Nanobody substitutions against Centipeda periodontii LacR

The starting design was a 117-residue nanobody (VHH) modelled against LacR, the lactose PTS family porter repressor of Centipeda periodontii. Every structure and binding outcome described here was computed, and none was measured.

Starting design: QVQLQESGGGLVQPGGSLRLSCAASGSVSNILGMGWYRQAPGKQREPVAISVRRIGPIYAEPVKGRFTISRDNAQNKVYLQMNSLKPEDTAVYYCWLKRSRSGGGSWGQGTQVTVSS

Target, possibly a single domain of the protein: MYQQASLTYGKGIINLTRFAFPLFRQFVIIRCDEPIGNDIQSLKLIFFNGQGIWISGNVNDEKWFSSEFLFLLRKIYRILKQNRQFRSENCIPLLYYDPEGICVNSFIDEEATLWTLYNASKSRKYKVFSFSKPMDVYDVWSDKIIGEGIKQVKISIDAGEVTCLKLQGEE

Backbone model:
Amino acid sequence: MYQQASLTYGKGIINLTRFAFPLFRQFVIIRCDEPIGNDIQSLKLIFFNGQGIWISGNVNDEKWFSSEFLFLLRKIYRILKQNRQFRSENCIPLLYYDPEGICVNSFIDEEATLWTLYNASKSRKYKVFSFSKPMDVYDVWSDKIIGEGIKQVKISIDAGEVTCLKLQGEE
Amino acid sequence: QVQLQESGGGLVQPGGSLRLSCAASGSVSNILGMGWYRQAPGKQREPVAISVRRIGPIYAEPVKGRFTISRDNAQNKVYLQMNSLKPEDTAVYYCWLKRSRSGGGSWGQGTQVTVSS
């Protein structure tokens, strides 16, 4: 089943339908022929929820989109496409929830666990996450290895920003 | 498909302890995560403690250091040991279980925890 979702989330940060029906992949449509504005925050929330993005028409037209919006759109689109965990039915909304700080969604397949992280506050925040078993941690957003076989990871996220971690561990 | 039954809720004084239990029955193979959420009156349901395969337990900040989640895989049970309880912990506590290929997971019916003097 195909379902088109709005760019706006009202008062919440979670698209409950996306997590309740993960096999029916939702796509947000980005169209260059409509004035959707440069809504950077909605784009970050689409990524945080692991939603699909369908690009319609020529999004390279600078009349409709800022360079910042296009850069973020291309980055998010690539990450969503390249990481198969976003297509898994095994997802957990708000695995970690701090309404004045960092929130985490989880997407899990046989290869890895993917975390999307969002700072819901108005200031830079950080959080240390501990693991019960050693994990290899890769920062998908920065394309950097954070550590191999580590039992803790410290994450710092600027206000209103997102990031993404890929976690792999021994069985 | 999966049935979840909570127990162990009740009335307790601040500083007290409770242990919640959740028994899972039915098709309980391939568990990806089990844990506890809570909902206070007028608020959204929020995670408390979730045990995720390969990663282990993750605790919400307000309960870290006070609550401990544990699992009995042989009996398909999950427990929440709640120590140093505060009035802010008053809520209905819901057991949650997510199996591979189970959509959004399964919820229990909830057990009331009330912390008051």

Residues were numbered sequentially along each chain, without an antibody scheme. The nanobody laid CDR2 across a hydrophobic patch, with I50, V52 and I58 on target L95, and I55 against target W115 and F131. Beside this patch, binder R54 formed a salt bridge with target E171. CDR1 and CDR3 met the target stretch from E89 to I92, while the framework rested on target L94, Y96 and Y97. This design served as the first template, meaning the best design so far, from which each mutant was made.

Mutant 1. S102V/G103A changed neighbouring CDR3 residues that had only grazed target E89 and, for G103, target P22. Honestly, the mutant looked like a large improvement in predicted binding, and it became the template. A103 now packed on target P22, while V102 stayed peripheral. Framework Q44 and R45 gained contacts with the target loop at Y9 and G10, although binder K98 stopped packing on target N90. The added methyl may have filled a gap beside the proline, but neither substitution was tested alone.

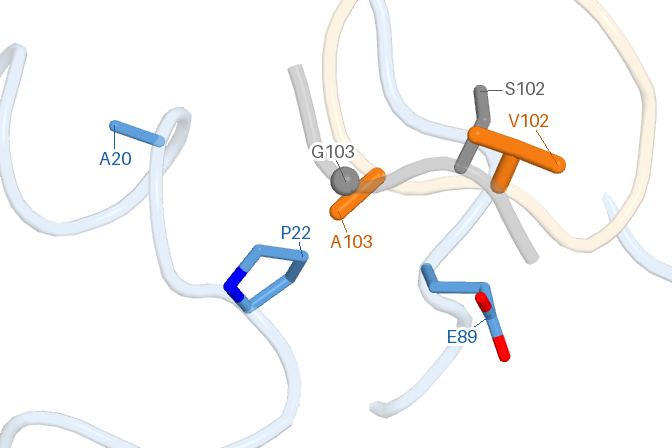
G103A and S102V near target A20, P22 and E89, with old side chains in gray, new ones in orange and target residues in blue. Only one of the repeated predictions is pictured each time, with dashes for its possible hydrogen bonds; the text goes by what most predictions agree on, which may be fewer bonds.

Mutant 2. I55L/W96V altered CDR2 and CDR3. I55 had packed on target W115 and F131 and hydrogen-bonded, backbone to backbone, with target S132; W96 had covered target I92. The mutant was predicted to bind far less avidly than the template. No reliable binding arrangement emerged. Leucine branches differently from isoleucine and valine is much smaller than tryptophan, so either could have spoiled a hydrophobic fit.

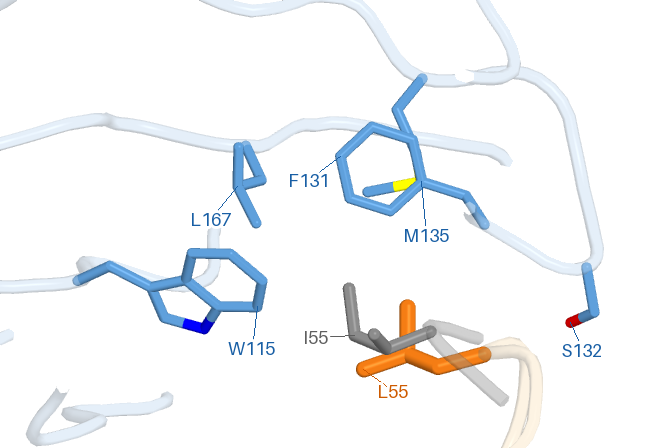
I55L, overlaid on the template's pose, with target W115, F131, S132, M135 and L167.

Mutant 3. In L32H/I55Y/G56R, the CDR1 leucine had rested on target N90 and I108, I55 had lain on the target's aromatic pair, and G56 had brushed target S132. For this trio, the computed binding verdict was strongly unfavorable. The nanobody could not be placed with confidence. Two bulky residues may have crowded CDR2, and histidine may have suited target I108 less than leucine did.

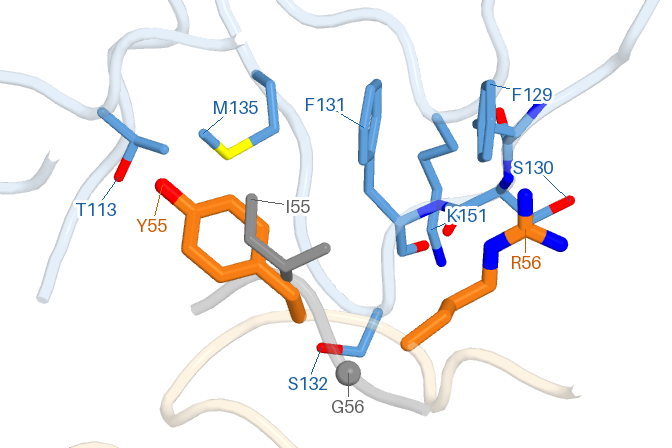
I55Y and G56R, superposed on the template's pose, near target F129, F131, S132 and M135.

Mutant 4. I50D/I55G/S100Y replaced two CDR2 isoleucines, which had covered target L95, W115 and F131, and a CDR3 serine hydrogen-bonded to target N90. Predicted target binding was greatly diminished. The pose was too uncertain to read. Placing a carboxylate against leucine and deleting a packed side chain were both plausible costs, and the tyrosine's share could not be separated from them.

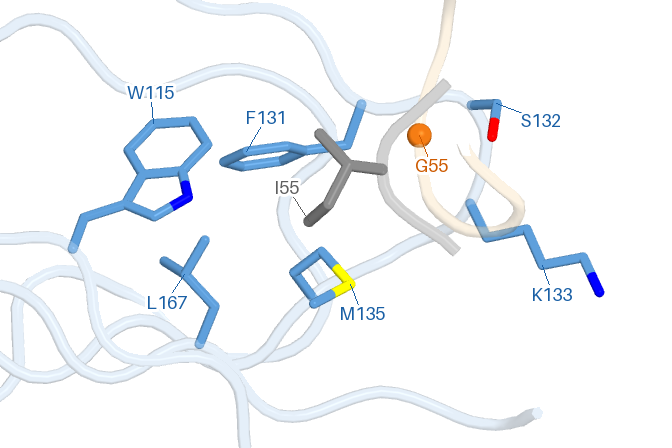
I55G, laid onto the template's pose, with target W115, F131, S132 and M135.

Mutant 5. R54G/I58V/R101N involved the CDR2 salt bridge to target E171, the packing on target L95 and Y96, and a CDR3 backbone hydrogen bond to target N90, respectively. Honestly, the modelled mutant looked like a long step backward. V58 kept its packing and N101 added a hydrogen bond to target N90, but G54 could form no salt bridge, and binder I55 left target F131. Binder E61 also came close to the like-charged target D98. A loosened CDR2 seemed the likeliest cause, though it was not isolated.

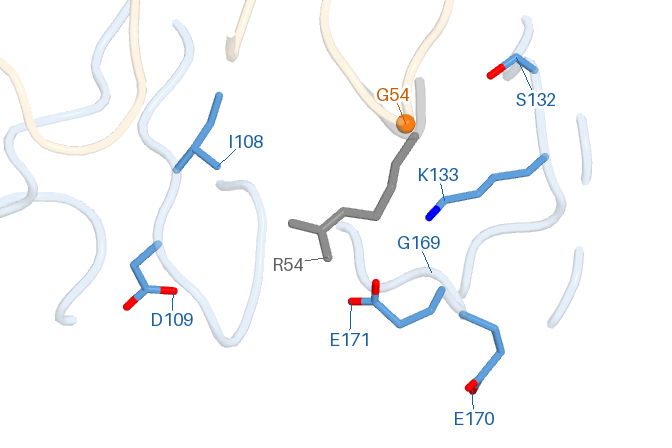
R54G with target S132, K133, E170 and E171.

Mutant 6. R54Y changed only the CDR2 arginine that had packed against and paired with target E171. The mutant was expected to bind less avidly than the template. Y54 packed on target K133 and E171, hydrogen-bonded to the latter, and reached target S132 through its backbone. However, binder I55 lost its backbone pairing with that serine. Neutral contacts apparently did not repay the loss of the charge pair and the neighbouring backbone bond.

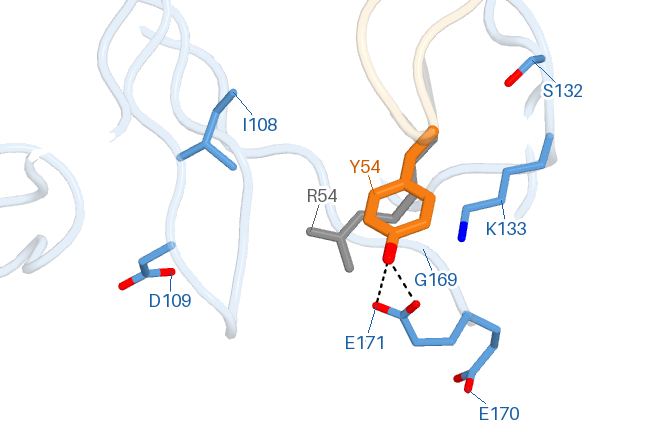
R54Y with target S132, K133, E170 and E171.

Mutant 7. R54N/I55M/S100N replaced the residues facing target E171, the target W115 and F131 pair, and target N90. Here the predicted binding verdict was heavily unfavorable. N100 still bonded to target N90, but N54 offered only a backbone bond to target S132, and M55 packed only on target W115. The framework gave up target Y9 and G10 for contacts with target I14 and P93. Even these mild-looking exchanges may have unseated CDR2.

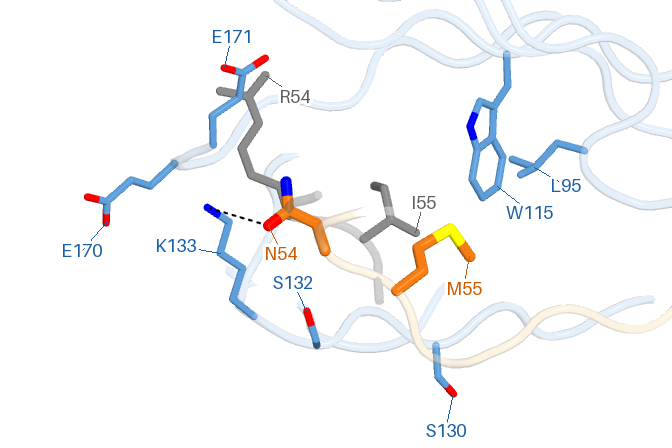
R54N and I55M with target L95, W115, S132 and E171.

Mutant 8. R101G removed a CDR3 side chain at a position that had bonded to target N90 through its backbone. Modelled target binding was enhanced, and the mutant became the template. G101 kept the same bond and nothing new appeared, so the contacts did not explain the gain. Glycine perhaps eased the loop's turn, or spared it a long, charged side chain that had no partner.

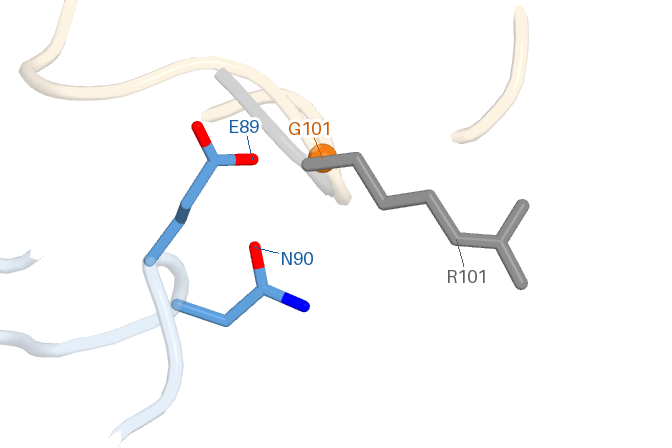
R101G beside target E89 and N90.

Mutant 9. V52R/R54V/G101N changed a CDR2 valine lying loosely near target I92, L95 and I108, the arginine paired with target E171, and the glycine bonded to target N90. Frankly, the prediction looked like a major step backward. It gave no dependable pose. The substitutions probably pushed a charge into hydrophobic surroundings while removing one that had an acidic partner.

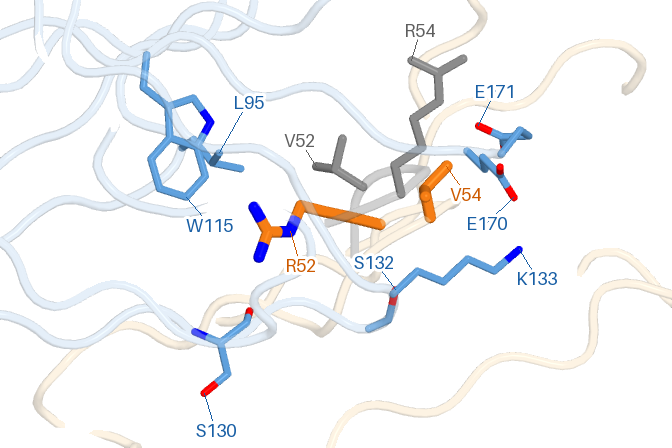
R54V and V52R, overlaid on the template's pose, with target L95, W115, S132 and E171.

Mutant 10. I50V shortened a CDR2 side chain that had leaned on target L95. The mutant was predicted to bind much as the template did, and it was not carried forward. V50 still reached target L95, suggesting that a branched hydrophobic residue sufficed without isoleucine's extra carbon.

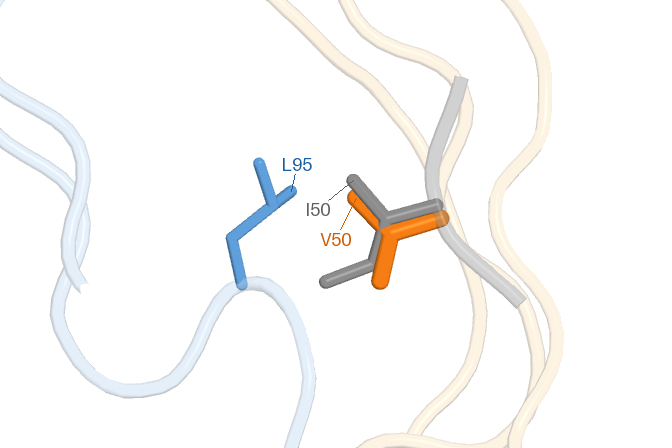
I50V beside target L95.

Mutant 11. I50G replaced the same isoleucine on target L95 with glycine. For this substitution, the computed binding verdict was sharply unfavorable. No trustworthy complex was obtained. Set beside the tolerated valine, this single change suggested that position 50 needed some hydrophobic bulk, either to cover the target leucine or to hold CDR2 in shape.

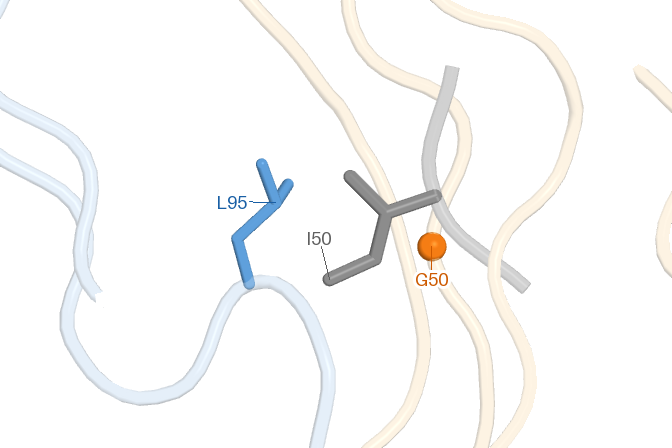
I50G beside target L95.

Mutant 12. I50V/A103T combined changes at the CDR2 contact with target L95 and the CDR3 contact with target P22. Predicted target binding was roughly preserved, and the template stayed. Both packing contacts survived, and T103 added a hydrogen bond to target E89. That bond brought no evident net benefit, possibly because it only replaced bonds to water.

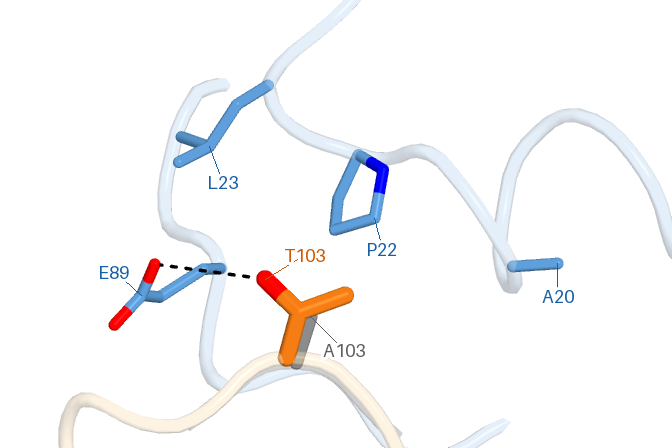
A103T with target A20, P22, L23 and E89.

Mutant 13. S100T added a methyl group to the CDR3 serine that had hydrogen-bonded to target N90. Honestly, the mutant looked like a wash in the prediction, and it was not kept. T100 merely brushed target N90, which implied that the serine's hydrogen bond was not essential.

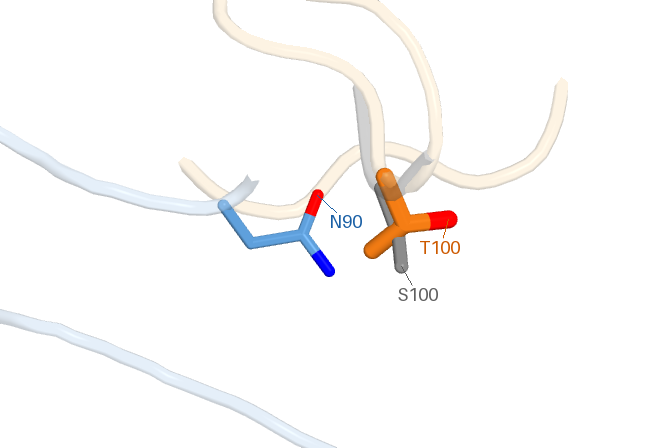
S100T beside target N90.

Mutant 14. W96R/R99Q changed the CDR3 tryptophan lying on target I92 and an arginine in marginal contact with target N90. The mutant was expected to bind much less avidly than the template. Its placement on the target was unresolved. Trading a broad aromatic surface for a charge was the more obvious suspect, in keeping with mutant 2, but binder W96 had not been changed alone in either case.

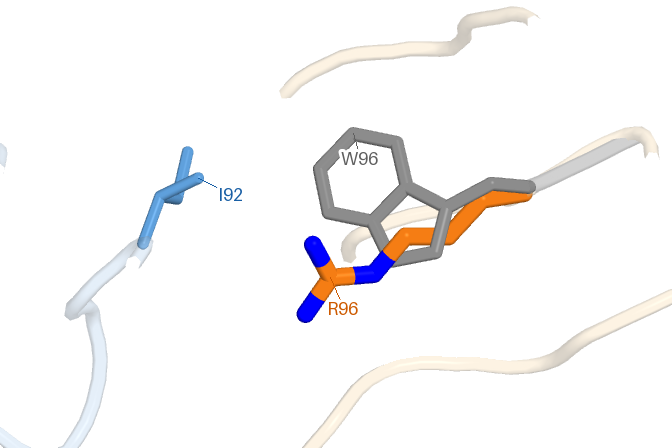
W96R, superposed on the template's pose, beside target I92.

Mutant 15. I50W/I58F/S100Q enlarged three side chains. I50 had touched target L95, I58 had spanned target L95, Y96 and W115, and S100 had bonded to target N90. The modelled binding verdict was strongly unfavorable. No convincing pose was found. The aromatic rings were probably too large for the space around target L95, despite being hydrophobic.

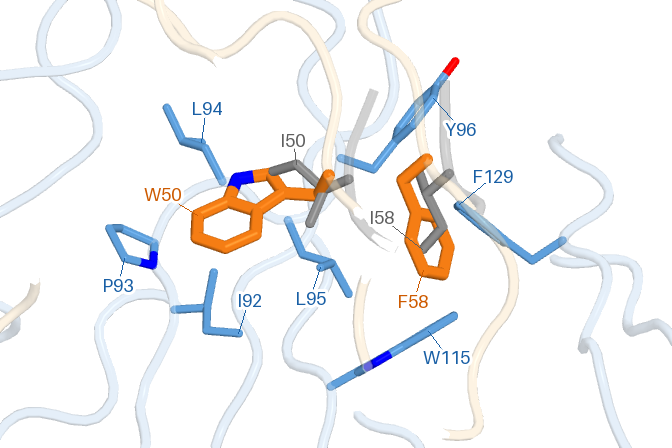
I58F and I50W with target I92, L95, Y96, W115 and F129.

Mutant 16. R53E/I58P reversed the charge of a CDR2 arginine that, in this template, also paired with target E171, and replaced the isoleucine on target L95, Y96 and W115. Computed target binding was greatly diminished. The pose shifted, E53 found no stable partner, and P58 did not reach target W115. Binder I55 lost its backbone pairing with target S132 to binder R54, and framework Q44 left target Y9 and G10. Charge repulsion and a backbone distorted by proline could both have contributed.

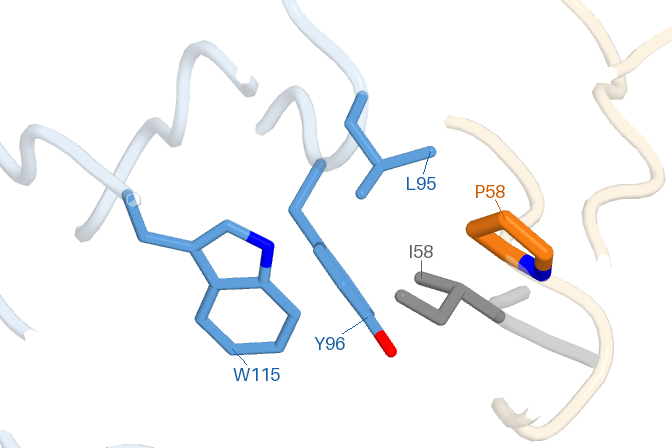
I58P with target L95, Y96 and W115.

Mutant 17. S29T/M34V/A103T changed two CDR1 residues that had made no lasting contact with the target, along with the CDR3 alanine on target P22. Honestly, the mutant looked like an improvement in predicted binding, and it became the template. T103 kept the proline contact and bonded to target E89, while binder K98 lost its bond to that residue's backbone. T29 and V34 stayed off the interface. Since A103T had brought no gain alongside I50V, the CDR1 changes may have helped indirectly, but the contacts did not show how.

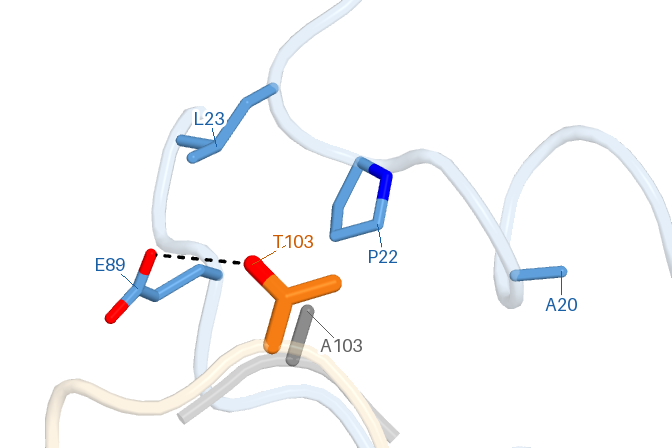
A103T near target A20, P22, L23 and E89.

Mutant 18. S100G removed the CDR3 hydroxyl side chain bonded to target N90. The mutant was predicted to bind less avidly than the template. G100 only skimmed target N90, and binder R53 lost its salt bridge to target E171, although binder K98 regained its bond to target E89. Threonine had given up the N90 bond without penalty, so added loop flexibility seemed a better explanation than that bond alone.

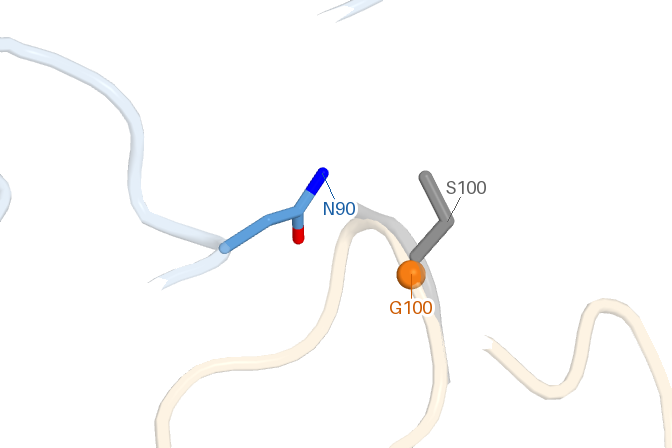
S100G beside target N90.

The best design overall was mutant 17, which carried S29T/M34V/R101G/S102V/G103T relative to the start. It was predicted to bind far better than the starting design, and its interface was modelled with confidence.

Final design: QVQLQESGGGLVQPGGSLRLSCAASGSVTNILGVGWYRQAPGKQREPVAISVRRIGPIYAEPVKGRFTISRDNAQNKVYLQMNSLKPEDTAVYYCWLKRSGVTGGSWGQGTQVTVSS

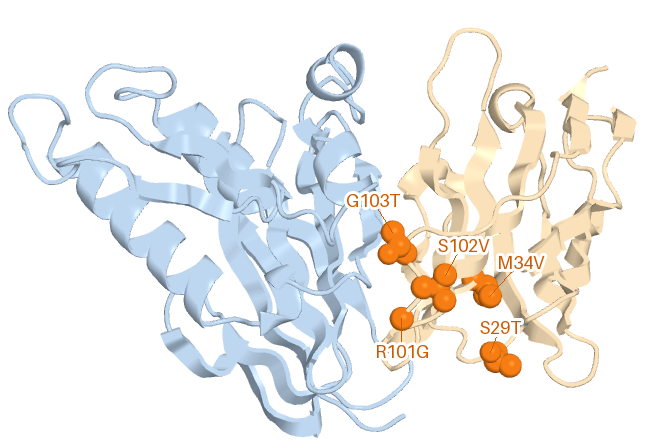
The whole final complex, with the target in pale blue, the binder in pale orange and side chains that differ from the start as orange spheres.

The predictions favored a binder that covered target L95, Y96, W115 and F131 with medium-sized aliphatic side chains: isoleucine or valine at binder position 50, and isoleucine at 55 and 58, with the backbone of 55 paired to target S132. They also favored arginine at binder 54, and probably 53, facing target E171, and tryptophan at binder 96 over target I92. The evidence was most direct for positions 50 and 54, since the others were changed only in combination.

Along CDR3, the predictions favored small residues near target P22, E89 and N90: serine or threonine at binder 100, glycine at 101, and valine at 102 together with alanine or threonine at 103. The better-predicted designs also kept framework Q44 and R45 against the target loop at Y9 and G10. The changes to avoid, by these predictions, were glycine at binder 50 or 100, loss of the positive charge facing target E171, and, on the weaker evidence of combined substitutions, charges, large rings or proline in the aliphatic CDR2 patch.